The target is a four helix bundle protein from Anaerolineae.

Target sequence: MAKGDELEDRLIDFAVAVLDLCDKLPPTAAGRHVEDQLLRSGTAPAPHYSEARSAESKRDFVHKLRLALKEMNESKVWLKIVVRRNMAPVDEASALLTESQELARILYASIQTTQGRRPNSSDH

Starting nanobody binder, numbered sequentially along its chain: EVQLVESGGGLVQTGGSLRLSCTASGSISIFYLSGWYRQVPGTQYELVAGIVGDRNIIYEDSVKGRFTISRDNAKNTLYLQMNSLKPEDTGMYYCAGLILRTVSVSWGQGTQVTVSS

Predicted starting complex, target first:
């Protein structure tokens, strides 16, 4: 599988896992609220990143990555809520939260690297 | 750890051409985002050209049409063909790449490009 496709595939897999998790939320007002928010935020990063892959300028690329990161950060918050409120199976919700954090780190690092920011590196 | 070594810099007259090469100590395909950056004195680094994944290419507006980035995975080498060079292209050029799995960036030591009038 091509390397650029790897991140897109992870974002798509994340979106699918969000859909699966949302099917397990309680049929309550709280569950429906979280479902509505998490479905939107968790499925948006993949298409934003797909649009970034078509960018021809640094500015457009960074803009699209920022949109994906914004939605991923929101998804992370909703997943924290799901975990703290025990609204879905804990092992599934916690794994998805962990993936959201890693994907956010990747999107952030992509933005910083594209903008020429050299992070402090430690290879210890 | 993947090391990056740049070459091909030098002194060239306005309108001239240079080809920069960046050779990786391992597979260059490990980089999700790889590219060429330049630093002019007293400024931040500026992405000049980048490859995202296998084929998505981005350029800084000021070099589009003059510079061409390419990658040869078999040789583990990233190239920057710089044509129609201008004095404002003068700077230190660095190769860098972001590794997706570790969320880490490798940077080369740089190669000087100087464009004279």
């Amino acid at each position: 599988m091509a390397k650029g496709d790897e991140l897109e595939d992870r974002l798509i897999d994340f979106a699918v896992a969000v859909l699966d998790l949302c099917d397990k939320l309680p049929p309550t007002a709280a569950g429906r609220h979280v479902e509505d928010q998490l479905l939107r935020s968790g499925t948006a990063p993949a298409p934003h990143y797909s649009e970034a892959r078509s960018a021809e300028s640094k500015r457009d690329f960074v803009h699209k990555l920022r949109l994906a990161l914004k939605e991923m950060n929101e998804s992370k918050v909703w997943l924290k809520i799901v975990v703290r409120r025990n609204m879905a199976p804990v092992d599934e919700a916690s794994a998805l939260l962990t993936e959201s954090q890693e994907l956010a780190r990747i999107l952030y690092a992509s933005i910083q690297t594209t903008q020429g920011r050299r992070p402090n590196s430690s290879d210890h | 750890e993947v090391q990056l070594v740049e070459s091909g810099g030098g002194l060239v007259q306005t309108g001239g051409s240079l080809r920069l090469s960046c050779t990786a100590s391992g597979s260059i395909s490990i980089f999700y985002l790889s590219g060429w950056y330049r630093q002019v004195p007293g400024t931040q680094y500026e992405l000049v050209a980048g490859i995202v994944g296998d084929r998505n290419i981005i350029y800084e507006d000021s070099v589009k049409g003059r510079f061409t980035i390419s990658r040869d995975n078999a040789k583990n080498t990233l190239y920057l063909q710089m044509n129609s060079l201008k004095p404002e292209d003068t700077g230190m050029y660095y190769c860098a790449g972001l590794i997706l799995r570790t969320v880490s960036v490798s940077w080369g030591q740089g190669t000087q490009v100087t464009v004279s009038s």

All structures here are computed, so every binding effect is a prediction rather than a measurement.

## Step 1

Q: In the starting design, our current lead, CDR1's Y32 rests against target L7 and Y49 and hydrogen-bonds to Y49, while CDR2's G53 grazes target K3 and G4. Is Y32R with G53A likely to harm binding?

A: Yes, likely severely. R32 forms a salt bridge with target D5 but abandons the tyrosine's contacts, and binder L100 loses target L7. Lost hydrophobic packing may be responsible, though A53 could contribute.

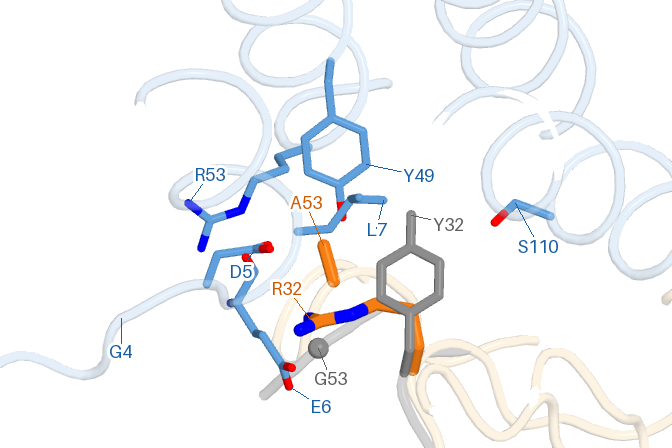
Y32R and G53A near target D5, L7, Y49 and R53, with old side chains gray, new ones orange and target residues blue. Throughout, dashed lines are the polar contacts of just the one model drawn; only those that persist from model to model count as bonds in the text.

## Step 2

Q: I57 in CDR2 only brushes target A55 and E56. What happens to affinity with I57L?

A: Predicted affinity holds steady, and the lead stays. L57 makes no lasting target contact, suggesting a peripheral position.

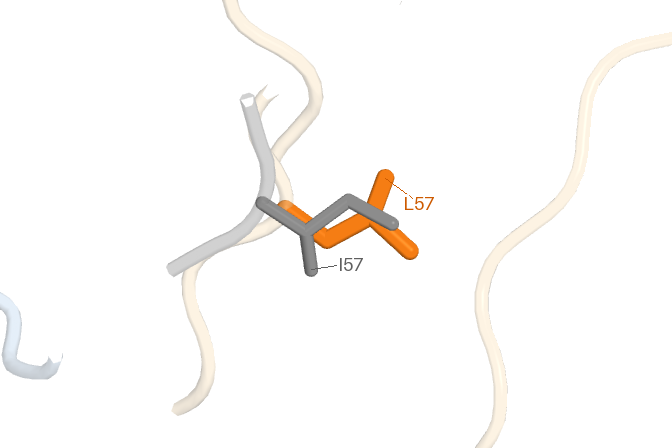
I57L, with no target residue near enough to draw.

## Step 3

Q: L33 in CDR1 lies against target T113 and T114. Which direction does binding move with L33W?

A: Downward, in the prediction. W33 keeps both threonines and reaches target F61, but binder L47 loses target T114. The large ring may crowd its neighbors.

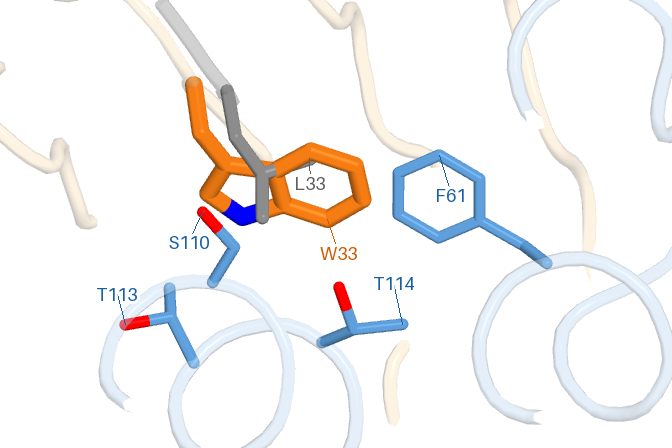
L33W beside target F61, T113 and T114.

## Step 4

Q: CDR1's S29 grazes target K3, and CDR3's T102 grazes target R105. What's the likely effect of S29A with T102V?

A: Likely a loss in binding. A29 has no stable contact, and V102 still skims target R105. Both replacements remove a hydroxyl, but these faint contacts do not explain the decline.

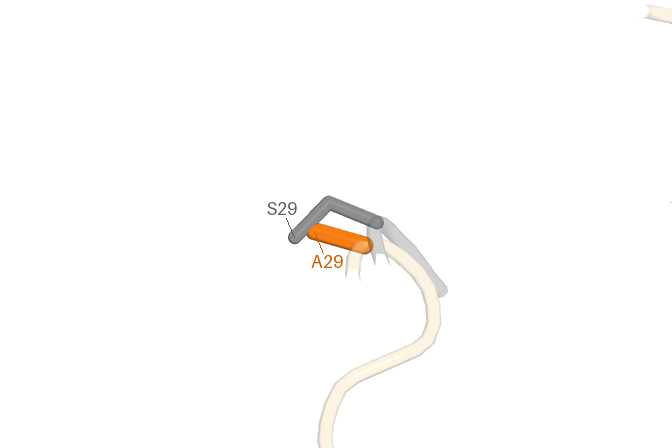
S29A, with no target residue within drawing range.

## Step 5

Q: CDR2's D54 touches target A2, and CDR3's L98 sits on target A109 and S110. How should D54E with L98Q compare with the current lead?

A: Binding is likely impaired. E54 scarcely reaches target K3, while Q98 hydrogen-bonds to target S110 and T113 but leaves A109. Those bonds may not repay burying a polar amide, although neither replacement is tested alone.

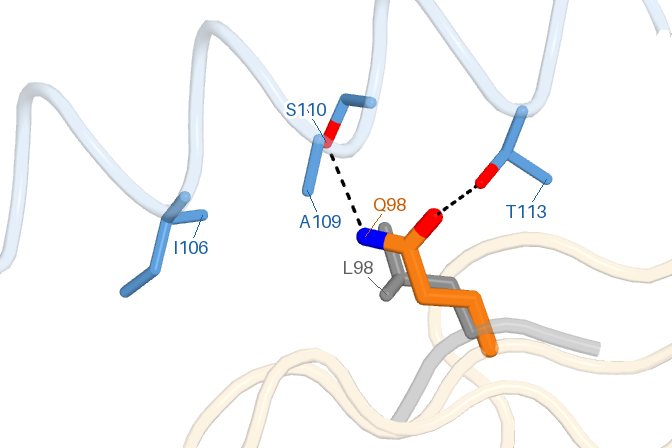
L98Q beside target A109, S110 and T113.

## Step 6

Q: L100 in CDR3 nestles against target E6, L7 and I106. Is L100F likely to harm binding?

A: Yes, it is likely harmful. F100 retains those partners and adds target R10, while binder D54 loses target A2. A rigid ring may fit here less well than an aliphatic chain.

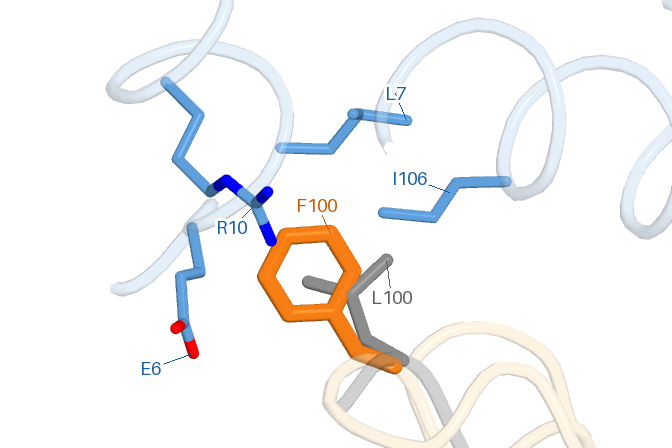
L100F among target E6, L7, R10 and I106.

## Step 7

Q: L100 meets target E6, L7 and I106, and nearby V103 meets target R105 and I106. What happens to affinity with L100W and V103N?

A: Predicted affinity falls sharply. W100 gains target R10 but loses L7, and N103 keeps valine's partners. An oversized ring, a polar amide against target I106, or both could be the cause.

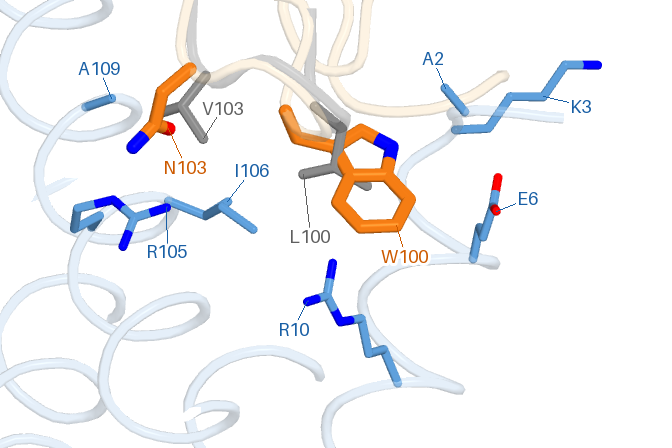
L100W and V103N near target E6, R10, R105 and I106.

## Step 8

Q: The lead still has L33 against target T113 and T114. Which way does binding move with L33V?

A: Steeply downward, as modeled. V33 holds only target T113, and binder L100 loses target E6 and L7. Since tryptophan also fares poorly, this site seems to need leucine's intermediate size and reach.

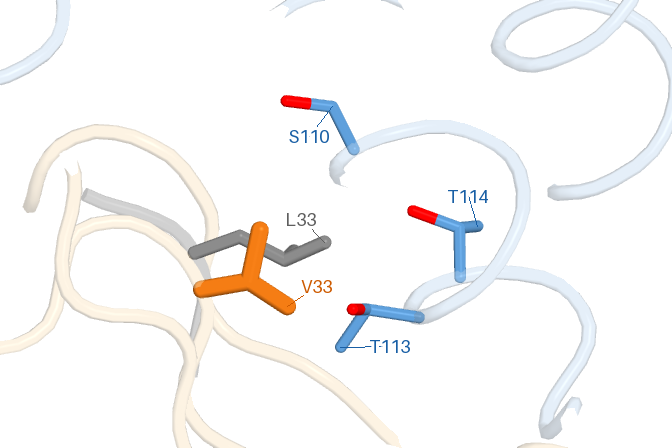
L33V near target S110, T113 and T114.

## Step 9

Q: I57 makes only glancing contact with target A55 and E56. What's the likely effect of I57N?

A: Likely no real change, so the lead stands. N57 skims the same residues, while binder Y32 shifts its hydrogen bond from target Y49 to S110. Position 57 apparently accepts polar and nonpolar side chains alike.

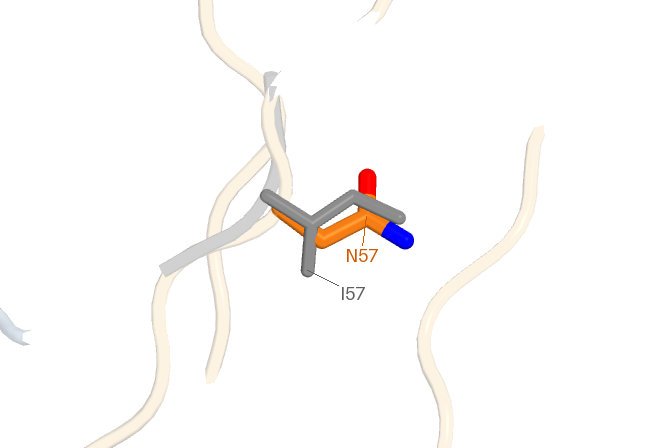
I57N, with no target residue close enough to show.

## Step 10

Q: D54 contacts target A2, and L100 contacts target E6, L7 and I106. What is the expected outcome of D54E with L100M?

A: Binding is likely improved, and this pair becomes the current lead. E54 lies against target K3, and M100 keeps all of leucine's partners. Flexible methionine may fit where rings do not, and glutamate may suit the nearby lysine. D54E also appears in the unfavorable step 5, so the credit remains unresolved.

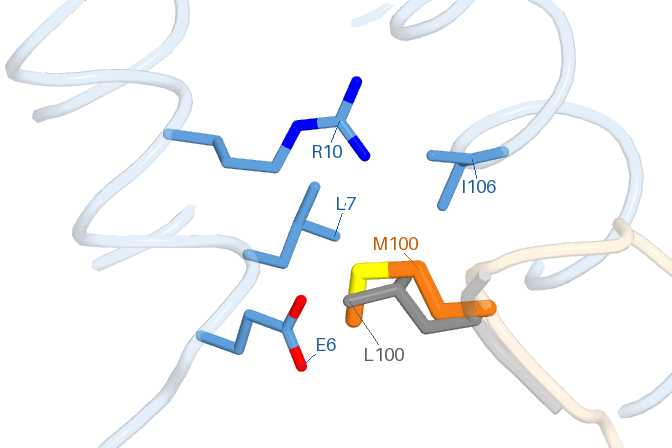
L100M among target E6, L7, R10 and I106.

## Step 11

Q: Y32 touches target L7 and hydrogen-bonds to Y49, while CDR2's I58 leans on target K58 and F61. Is Y32I with I58G likely to harm binding?

A: No, it is likely neutral, and neither replacement is kept. I32 and G58 make only slight contacts, but binder L33 gains target S110 and T114, and binder I57 reaches target F61. These neighbors may compensate.

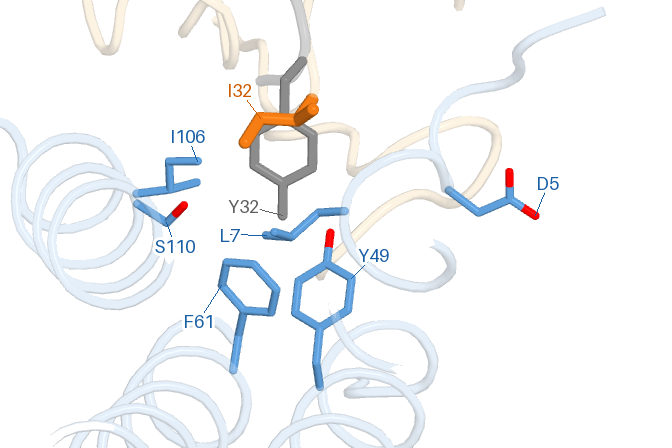
Y32I near target L7, Y49, I106 and S110.

## Step 12

Q: The lead retains Y32, in contact with target L7 and Y49. What happens to affinity with Y32L alone?

A: Predicted affinity rises, making this the current lead. L32 settles against target K3 and L7, binder L33 gains target T114, and binder E54 moves from target K3 to A2. A snug nonpolar fit seems worth more than tyrosine's hydrogen bond. Isoleucine, branched closer to the backbone, makes much fainter contact.

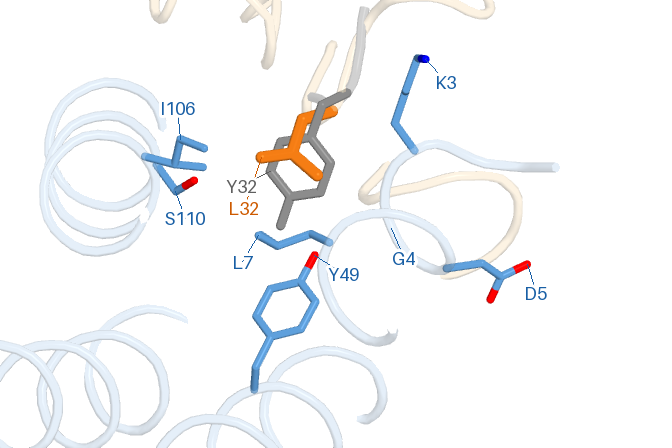
Y32L near target K3, L7 and Y49.

## Step 13

Q: In CDR3, M100 touches target E6, L7 and I106, and V105 touches target T113. Which direction does binding move with M100L and V105T?

A: Upward, in the prediction, and both replacements enter the current lead. The restored L100 contacts target K3, E6 and I106, and T105 hydrogen-bonds to target T113. Threonine adds a hydroxyl while keeping valine's shape, a plausible benefit, though the two effects cannot be separated.

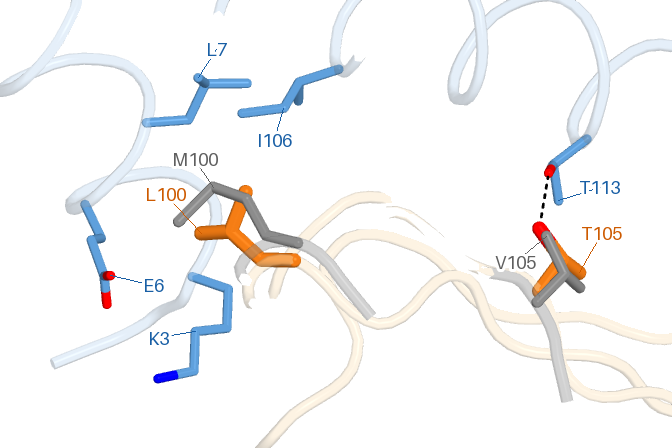
M100L and V105T near target K3, E6, I106 and T113.

## Step 14

Q: S29 brushes target K3, and E54 rests on target A2. What's the likely effect of S29I with E54Y?

A: Likely a loss in binding. I29 finds no consistent partner, and Y54 shifts to target M1. Removing an acid near target K3 may hurt, as may losing the serine, which step 4 also replaces.

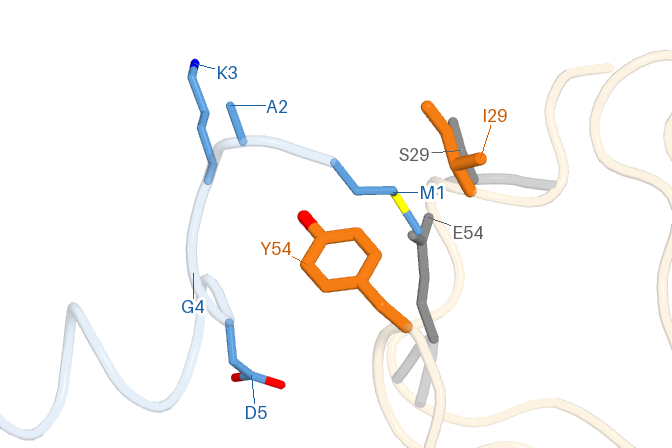
E54Y and S29I near target M1, A2 and K3.

## Step 15

Q: G53 grazes target G4, and L98 sits on target A109 and S110. How should G53P with L98W compare with the current lead?

A: Binding is likely greatly impaired, so the lead stays. P53 makes a backbone hydrogen bond to target R53, and W98 spreads onto target I106 and T113, but binder L33 loses target S110 and T113. The ring may displace L33, or proline may distort CDR2.

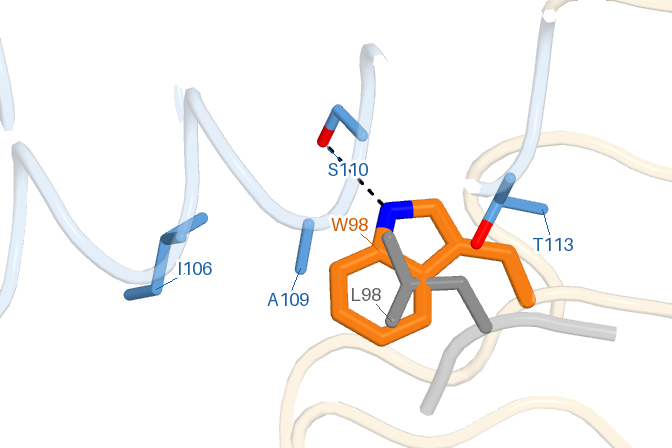
L98W against target I106, A109, S110 and T113.

## What the target wants

The best design is the step 13 lead, predicted to bind far better than the start, with a confidently modeled interface. It carries Y32L, D54E and V105T, with position 100 back to leucine.

Final sequence: EVQLVESGGGLVQTGGSLRLSCTASGSISIFLLSGWYRQVPGTQYELVAGIVGERNIIYEDSVKGRFTISRDNAKNTLYLQMNSLKPEDTGMYYCAGLILRTVSTSWGQGTQVTVSS

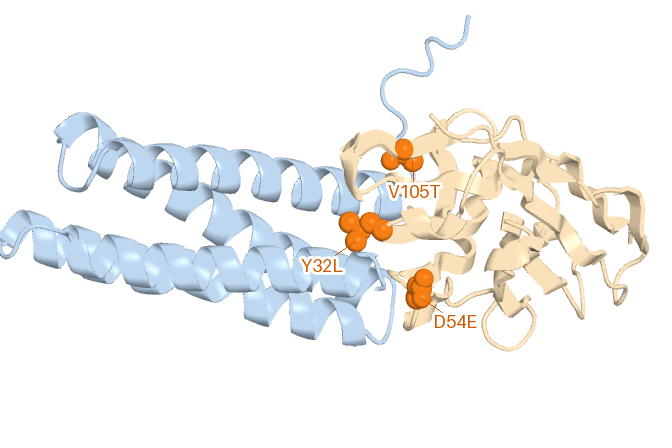
The final complex, with the target pale blue, the binder pale orange and side chains that differ from the start as orange spheres.

The predictions favor medium-sized aliphatic side chains on the target's helices: binder L32 on target K3 and L7, L33 on S110 and T113, L98 on A109 and S110, and L100 on K3, E6 and I106. Methionine also appears acceptable at 100. Binder T105, which hydrogen-bonds to target T113, and E54, beside target A2, belong to favorable pairs but are unproven individually. Binder position 57 is tolerant.

The framework supplies modeled contacts that no step tests. Binder Y37 hydrogen-bonds to the target T113 backbone, Y45 and W107 lie against target G116 and R118, L47 meets target K58 and T114, and E60 forms a salt bridge with target K58.

The predictions disfavor tryptophan or valine at binder position 33 and aromatic rings at 100. Replacing S29, G53 or L98 also looks risky, as do R32, Y54, V102 and N103, though all of that evidence comes from paired replacements. An added contact or hydrogen bond offers no assurance of a predicted gain, especially when existing packing is lost.